Student: The target is ferredoxin:thioredoxin reductase: MDMETREGMKKYLKQVAEKNSWIIIRDQQTFDDLLDGLVDNKKSYGYQSCPCRLASGKRDLDRDLICPCDYAPPDIEEFDACYCNLFLSSSFYDRNLDFIVVPERRSVKIENAAIEYLDNEKNMK

The starting design is an 80-residue minibinder: MKEEIEENVRYLKKLARKAKTEEDLDEVVEVNHELKEEIWRKYGKESLKLIFNGLKEFMAEMKKALKRVKERERLLKLNQ

Modelled complex:
């Protein structure tokens, strides 16, 4: 599937949700905004970095942010939503939830270390 | 909503420009998290696209700040 397209990314996200027994946010405008953010990141970086977070642009440093991010499983378990609210617990709408402000689980030290590497003018080819 | 997010980005860029140490940069990242959470609490999912754009603009300034702070630390080591 071509994840530099909306249709390819959408298909991928549906497969991720099915595999993990998560549901995807039903609000169409919100899903479209998240989908566009992921596609833009895929085009810009070569991988679908979380659009709600600062991205270094280096795959090895951003591996924890590649959707589905490393934080999504524990966030969905604890808060019913991942950081962007793209992936939701299976009971999210049964509980009449709409949007959850999920606290950042990624440490500040990891984030600054990743941003530091972006300062390199010679990106990997 | 848009004006508030743009003001937040301007403030974050100002903090990044003033940063002199790695600890200052850690604080800028924490302020970014706090400001995003405030926007999400106030406006919810409708703010996401504007937040994405703001993050990209802020990242450009953070890259400059990180380079400057690391070069300053390197020079201080060489002079001591």
């Amino acid at each position: 599937m071509d994840m530099e397209t909306r249709e390819g990314m959408k298909k991928y996200l549906k497969q991720v949700a099915e595999k993990n027994s998560w549901i995807i946010i039903r609000d169409q405008q919100t899903f479209d905004d998240l989908l566009d953010g992921l596609v833009d990141n895929k085009k810009s970086y070569g991988y679908q970095s979380c659009p709600c977070r600062l991205a270094s642009g280096k795959r090895d440093l951003d591996r924890d942010l590649i959707c589905p991010c490393d934080y999504a499983p524990p966030d969905i378990e604890e808060f019913d939503a991942c950081y962007c609210n793209l992936f939701l617990s299976s009971s999210f709408y049964d509980r009449n939830l709409d949007f959850i402000v999920v606290p950042e689980r990624r440490s500040v030290k990891i984030e600054n270390a990743a941003i530091e590497y972006l300062d390199n003018e010679k990106n990997m080819k | 909503m848009k004006e508030e997010i743009e003001e937040n980005v301007r403030y974050l860029k100002k903090l990044a420009r003033k940063a002199k140490t790695e600890e200052d940069l850690d604080e800028v990242v924490e302020v970014n998290h706090e400001l995003k959470e405030e926007i999400w609490r106030k406006y919810g999912k409708e703010s996401l696209k504007l937040i994405f754009n703001g993050l990209k603009e802020f990242m450009a300034e953070m890259k400059k700040a990180l380079k400057r702070v690391k070069e300053r630390e390197r020079l201080l080591k060489l002079n001591q």

How does it sit?

Tutor: Its second and third helices face the target. Binder Trp40, Leu48, Phe52 and Leu55 cover a largely nonpolar surface including target Leu34, Cys52, Leu54, Tyr83 and Phe99. Binder Asp26, Val29 and Leu66 meet the target's Val108 to Glu116 stretch. All structures and effects here are predicted, not measured, and real binding may differ.

Student: After p.Lys56Trp, does it bind more or less avidly?

Tutor: Far less avidly, the prediction suggests. Binder Lys56 only brushes target Asp40 and Asn41. A bulky ring may suit that polar edge poorly, but the mutant has no reliable pose to confirm this.

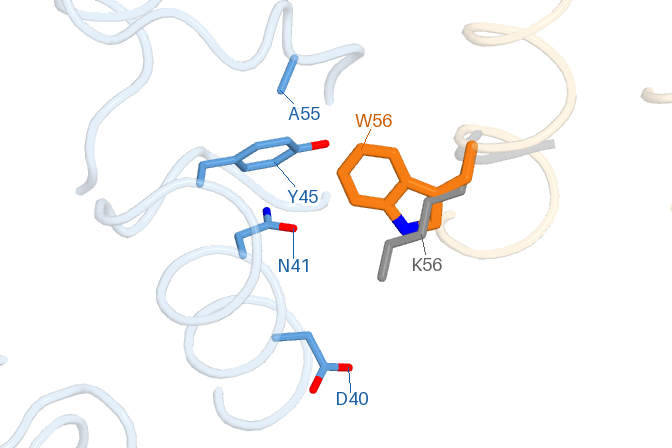
The p.Lys56Trp site, old side chain gray and new orange, with target Asp40, Asn41, Tyr45 and Ala55 in blue. These views use one predicted model apiece and draw its polar contacts as dashes; the discussion ignores those that don't recur across predictions.

Student: I only have budget for mutants that improve binding. Does p.Leu25Asn with p.Gly44Met qualify?

Tutor: It doesn't; predicted binding falls sharply. Binder Leu25 grazes target Asn112, and Gly44, in a binder loop, grazes target Phe99. The loop may need glycine's flexibility, but the mutant cannot be placed confidently, and neither mutation is isolated.

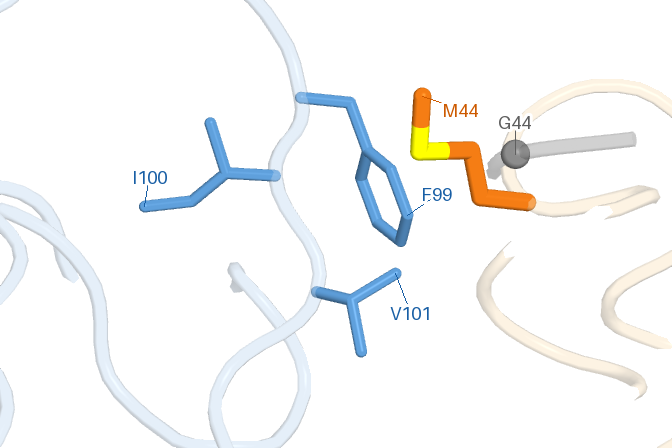
The p.Gly44Met site with target Phe99, Ile100 and Val101.

Student: So if I introduce p.Trp40Glu and p.Gly44Leu, does binding go down?

Tutor: Yes, it is predicted to drop steeply, leaving the pose uncertain. Binder Trp40 lies against target Cys52, Tyr83, Phe99 and Val101. Glutamate would cover less of that patch, though the loop mutation could also contribute.

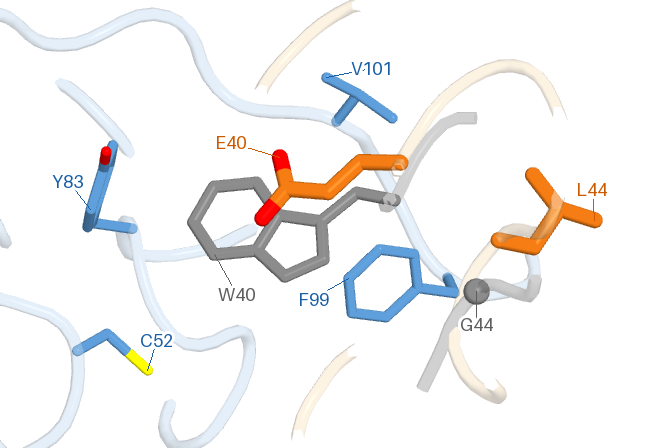
Mutations p.Trp40Glu and p.Gly44Leu with target Cys52, Tyr83, Phe99 and Val101.

Student: Is p.Glu37Leu bad news for binding?

Tutor: Yes, very bad news in the prediction. Binder Glu37 rests on target Val101, which might seem a natural partner for leucine. Yet no dependable pose emerges, and the contacts don't explain the loss.

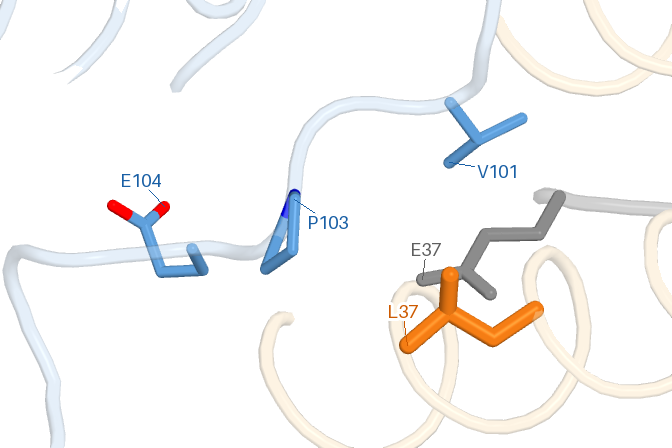
The p.Glu37Leu site with target Val101, Pro103 and Glu104.

Student: After p.Leu25Ile and p.Leu48Lys, is binding tighter or weaker?

Tutor: Weaker, as modelled. Binder Ile25 makes no lasting contact. Binder position 48 leaves target Leu34, its lysine instead touching target Thr30 and hydrogen-bonding to the Cys84 backbone. That bond may not repay the lost nonpolar packing.

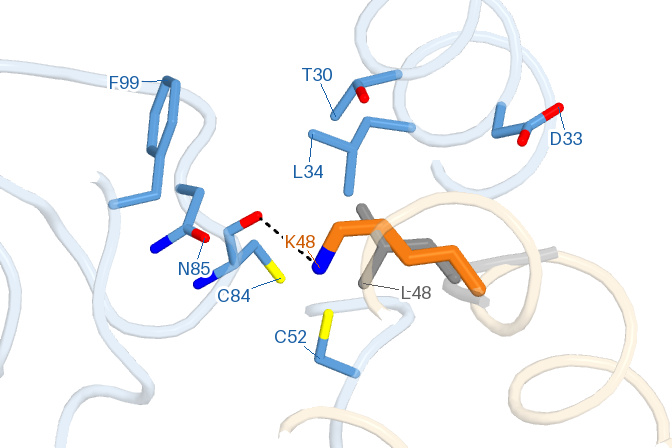
The p.Leu48Lys site with target Thr30, Leu34 and Cys84.

Student: Does p.Lys56Asn with p.Lys63Glu earn a place in my budget?

Tutor: No; expected binding is much weaker, with no trustworthy pose. Binder Lys56 sits by target Asp40, and binder Lys63 against target Leu118, next to Asp119. Making the binder more negative near those acids may hurt.

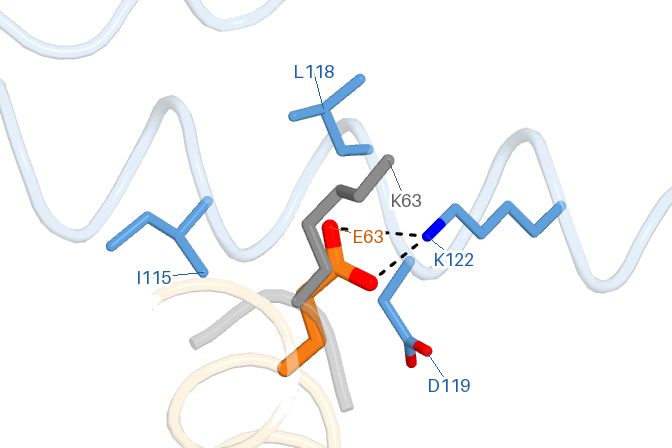
The p.Lys63Glu site with target Ile115, Leu118, Asp119 and Lys122.

Student: If I introduce p.Lys36Ile and p.Trp40Glu, does binding drop?

Tutor: Yes, predicted binding drops heavily. Binder Lys36 hydrogen-bonds to target Tyr83 and the Cys52 backbone, which isoleucine's side chain cannot do. The tryptophan covering those same residues goes too, and the mutant's placement is unclear.

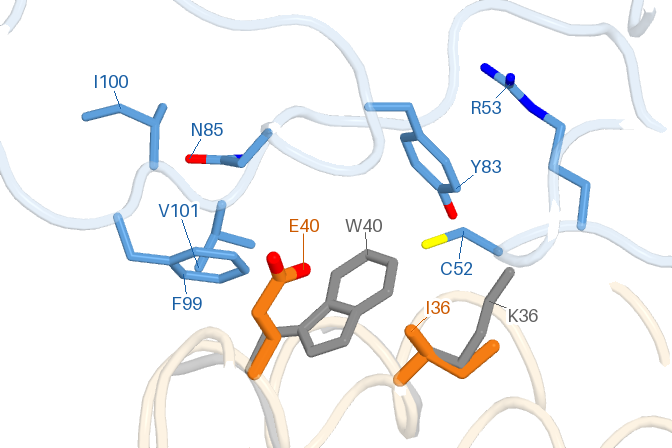
Mutations p.Lys36Ile and p.Trp40Glu with target Cys52, Tyr83 and Phe99.

Student: Would p.Leu55Ala be bad news?

Tutor: Yes, computed binding is weaker. Binder Leu55 nestles against target Cys52, Arg53 and Leu54, whereas alanine scarcely reaches Leu54 and is probably too short for this loop. Binder Asp26 also loses its salt bridge to target Lys109.

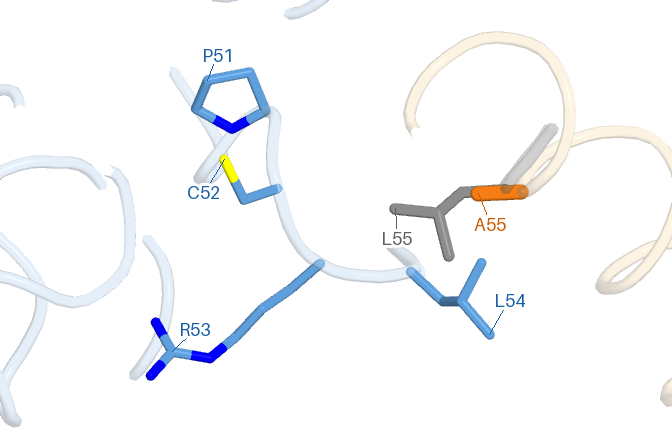
The p.Leu55Ala site with target Pro51, Cys52, Arg53 and Leu54.

Student: With p.Lys49His, does it bind more or less avidly?

Tutor: Much less avidly, by prediction. Binder Lys49 lies against target Asp33. Shorter, mostly neutral histidine may complement that acid less well, although there is no firm pose to inspect.

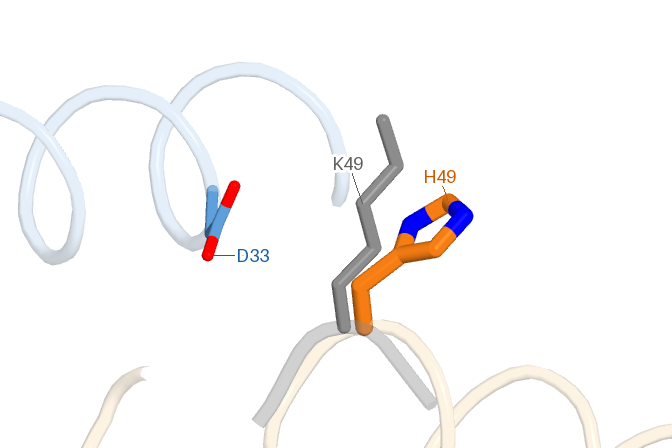
The p.Lys49His site with target Asp33.

Student: Does p.Asp26Leu with p.Glu30Tyr qualify as an improvement?

Tutor: It doesn't; modelled binding is far weaker and the pose unresolved. Both original binder residues touch target Val108, and Asp26 adds a salt bridge to target Lys109 and a hydrogen bond to Asn112. Leucine can supply neither, though tyrosine's bulk might also matter.

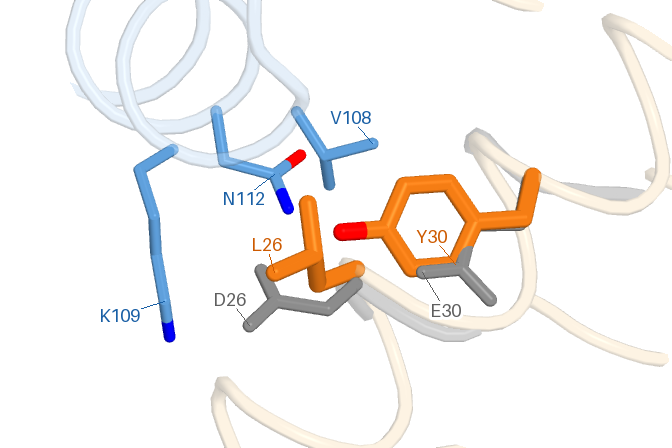
Mutations p.Asp26Leu and p.Glu30Tyr with target Val108, Lys109 and Asn112.

Student: So does binding go down with p.Glu37Phe and p.Lys45Val?

Tutor: Yes, a large drop is predicted. Binder Glu37 touches target Val101, while binder Lys45 lies along target Asp27, Thr30 and Phe99 and pairs with Asp98. Two charged residues become nonpolar, but without a credible pose I can't apportion the loss.

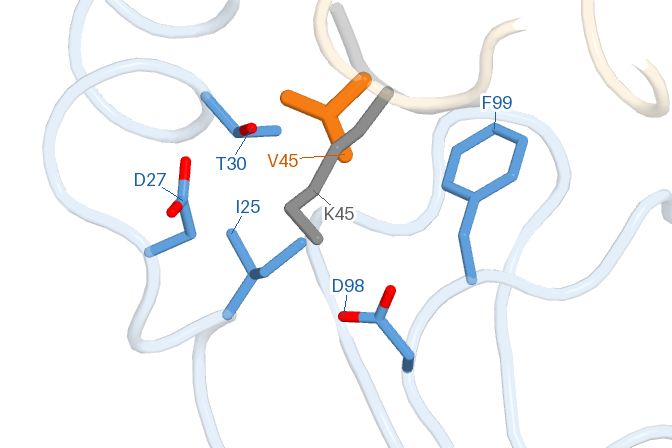
The p.Lys45Val site with target Asp27, Thr30, Asp98 and Phe99.

Student: Is p.Val29Leu bad news for binding?

Tutor: No, it's good news; predicted binding improves. Binder Leu29 keeps valine's contacts with target Val108 and Glu111 and adds Asn112, so the longer chain probably fits this helix better. Binder Lys56 also gains a hydrogen bond to target Asn41. This mutant replaces the start as the working design.

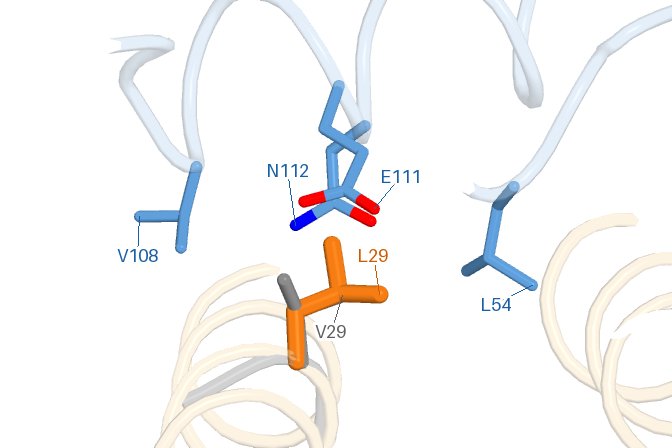
The p.Val29Leu site with target Val108, Glu111 and Asn112.

Student: After adding just p.Trp40Glu, is binding stronger or weaker?

Tutor: Far weaker, as computed, with no settled pose. This time the mutation is isolated, suggesting that this working design relies on the ring's packing against target Cys52, Tyr83, Phe99 and Val101.

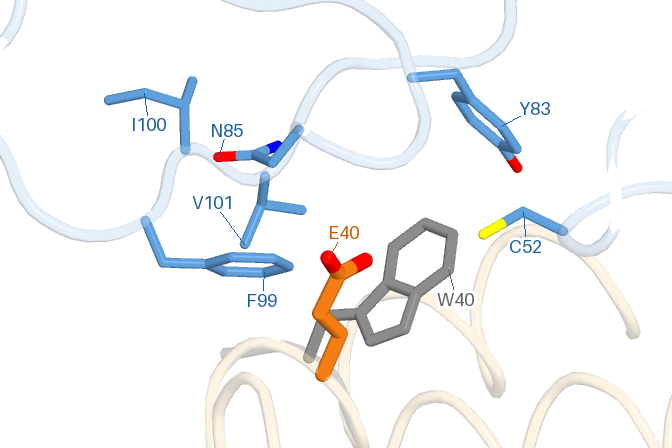
The p.Trp40Glu site with target Cys52, Tyr83, Phe99 and Val101.

Student: Is p.Leu25Gln with p.Leu66Lys worth my budget?

Tutor: It is; predicted binding rises. Binder position 25 still only skims target Asn112. Binder position 66 keeps target Ile115, gives up Glu116, and now hydrogen-bonds to the side chain and backbone of Asn112, plausibly helping. Binder Glu22 gains a backbone hydrogen bond with that asparagine and no longer sits near the like-charged target Glu116. Binder Leu29 reaches target Ile115, though binder Lys56 loses its hydrogen bond. Both mutations enter the working design.

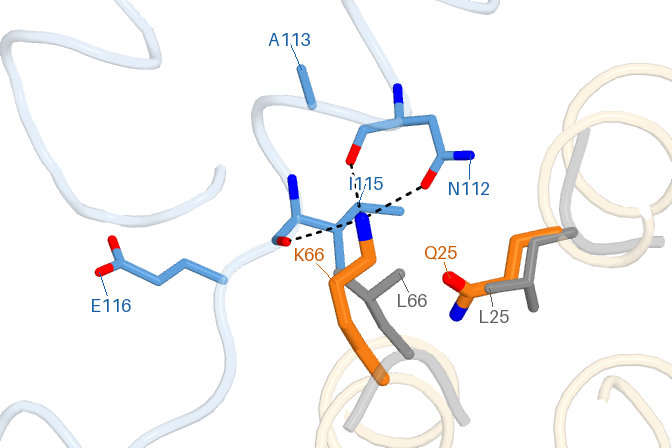
Mutations p.Leu25Gln and p.Leu66Lys with target Asn112, Ile115 and Glu116.

Student: If I now introduce p.Trp40Glu and p.Lys45Arg, does binding go down?

Tutor: No, it holds about steady in the prediction. Binder Glu40 retains target Phe99 and Val101 but not Cys52 or Tyr83, and binder Lys36 loses both hydrogen bonds. Binder Arg45 keeps lysine's contacts and adds a hydrogen bond to target Thr30. The arginine or the newly adopted mutations may cushion the loss of tryptophan. The working design stays.

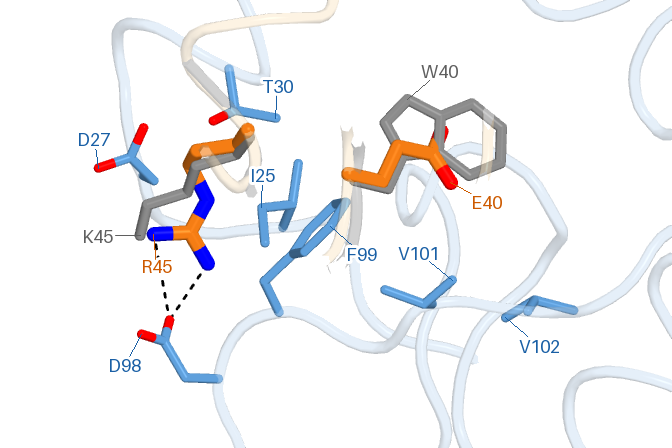
Mutations p.Trp40Glu and p.Lys45Arg with target Thr30, Asp98, Phe99 and Val101.

Student: Is p.Glu37Leu with p.Lys66Gln bad news?

Tutor: Yes, expected binding is much weaker, and the placement doubtful. Binder Glu37 here touches target Val101 and hydrogen-bonds to the Glu104 backbone, while binder Lys66 bonds to target Asn112. Both links may suffer, though p.Glu37Leu alone already does badly in the starting design.

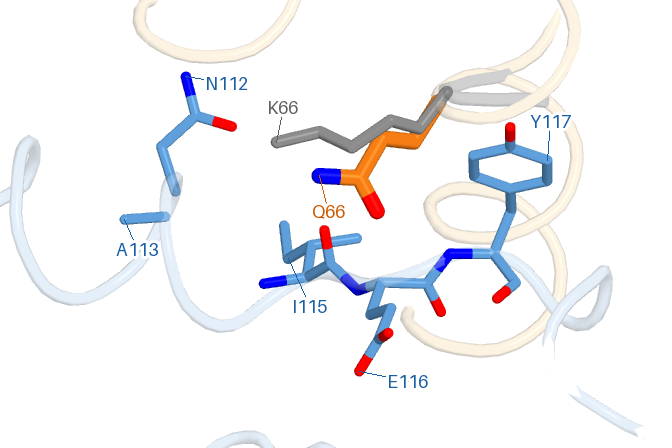
The p.Lys66Gln site with target Asn112, Ile115 and Tyr117.

Student: After p.Lys45Tyr, does it bind more or less avidly?

Tutor: Apparently neither; predicted binding looks unchanged. Tyrosine keeps target Thr30 and Phe99, trading Asp27 and the Asp98 salt bridge for Ile25, Asn85 and a hydrogen bond to the Phe99 backbone. Binder Asp26 loses its pairing with target Lys109. Gains and losses may cancel, and the mutation isn't kept.

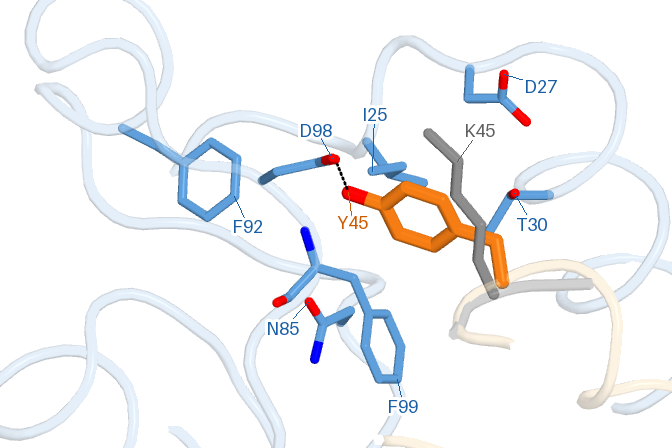
The p.Lys45Tyr site with target Ile25, Thr30, Asn85, Asp98 and Phe99.

Student: Does p.Gln25Leu with p.Lys45Gly qualify for my budget?

Tutor: It qualifies; modelled binding goes up, and both are kept. The restored binder Leu25, like glutamine, hardly meets target Asn112. Binder Gly45 loses the salt bridge and just grazes target Thr30, Asp33 and Phe99, while binder Trp40 and Arg41 leave target Val101. These contacts don't explain the gain. Glycine might ease the turn into the third helix, but its effect isn't isolated.

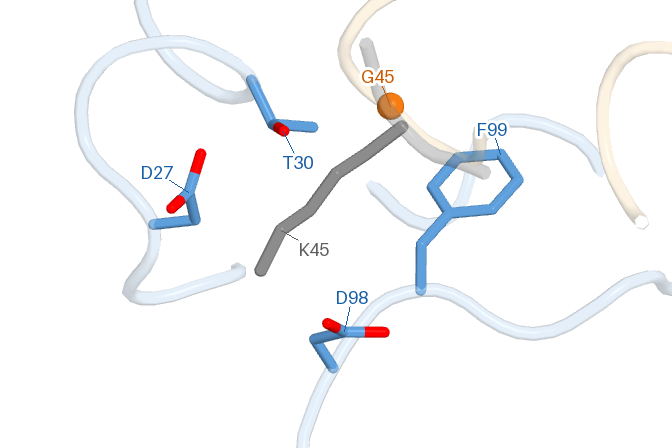
The p.Lys45Gly site with target Asp27, Thr30, Asp98 and Phe99.

Student: Which design comes out best?

Tutor: That one, carrying p.Val29Leu, p.Lys45Gly and p.Leu66Lys. It is predicted to bind far better than the start, with a confidently modelled interface.

Its sequence is: MKEEIEENVRYLKKLARKAKTEEDLDEVLEVNHELKEEIWRKYGGESLKLIFNGLKEFMAEMKKAKKRVKERERLLKLNQ

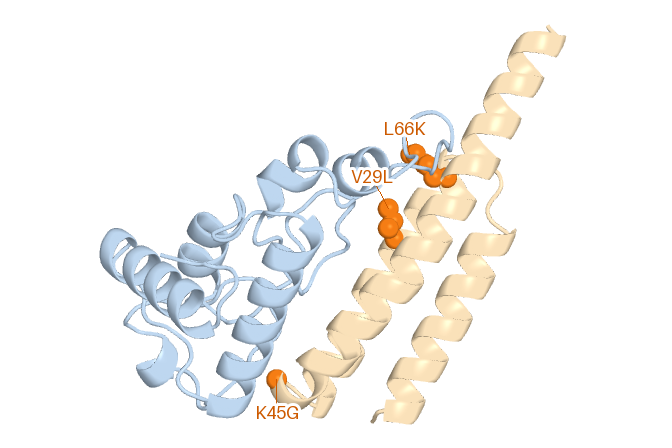
The whole final complex, target pale blue and binder pale orange, with side chains that differ from the start as orange spheres.

Student: What does this target want from a binder?

Tutor: The predictions favor a nonpolar center, with binder Leu48 on target Leu34, and binder Trp40, Leu55 and the unmutated Phe52 around target Cys52. Along the target's Val108 to Ile115 stretch, they favor binder leucine at 29 for packing and lysine at 66 for hydrogen bonds, though that lysine is never tested alone. Binder position 45 needs no salt bridge and can be glycine.

They also favor keeping the binder's charged Asp26, Lys36, Glu37, Lys49 and Lys56, with the evidence for the first two coming from paired mutations. Avoid shrinking Leu55, putting a charge at 48 or nonpolar bulk at 37 or 56. Glutamate at 40 is risky, being tolerated in only one combination.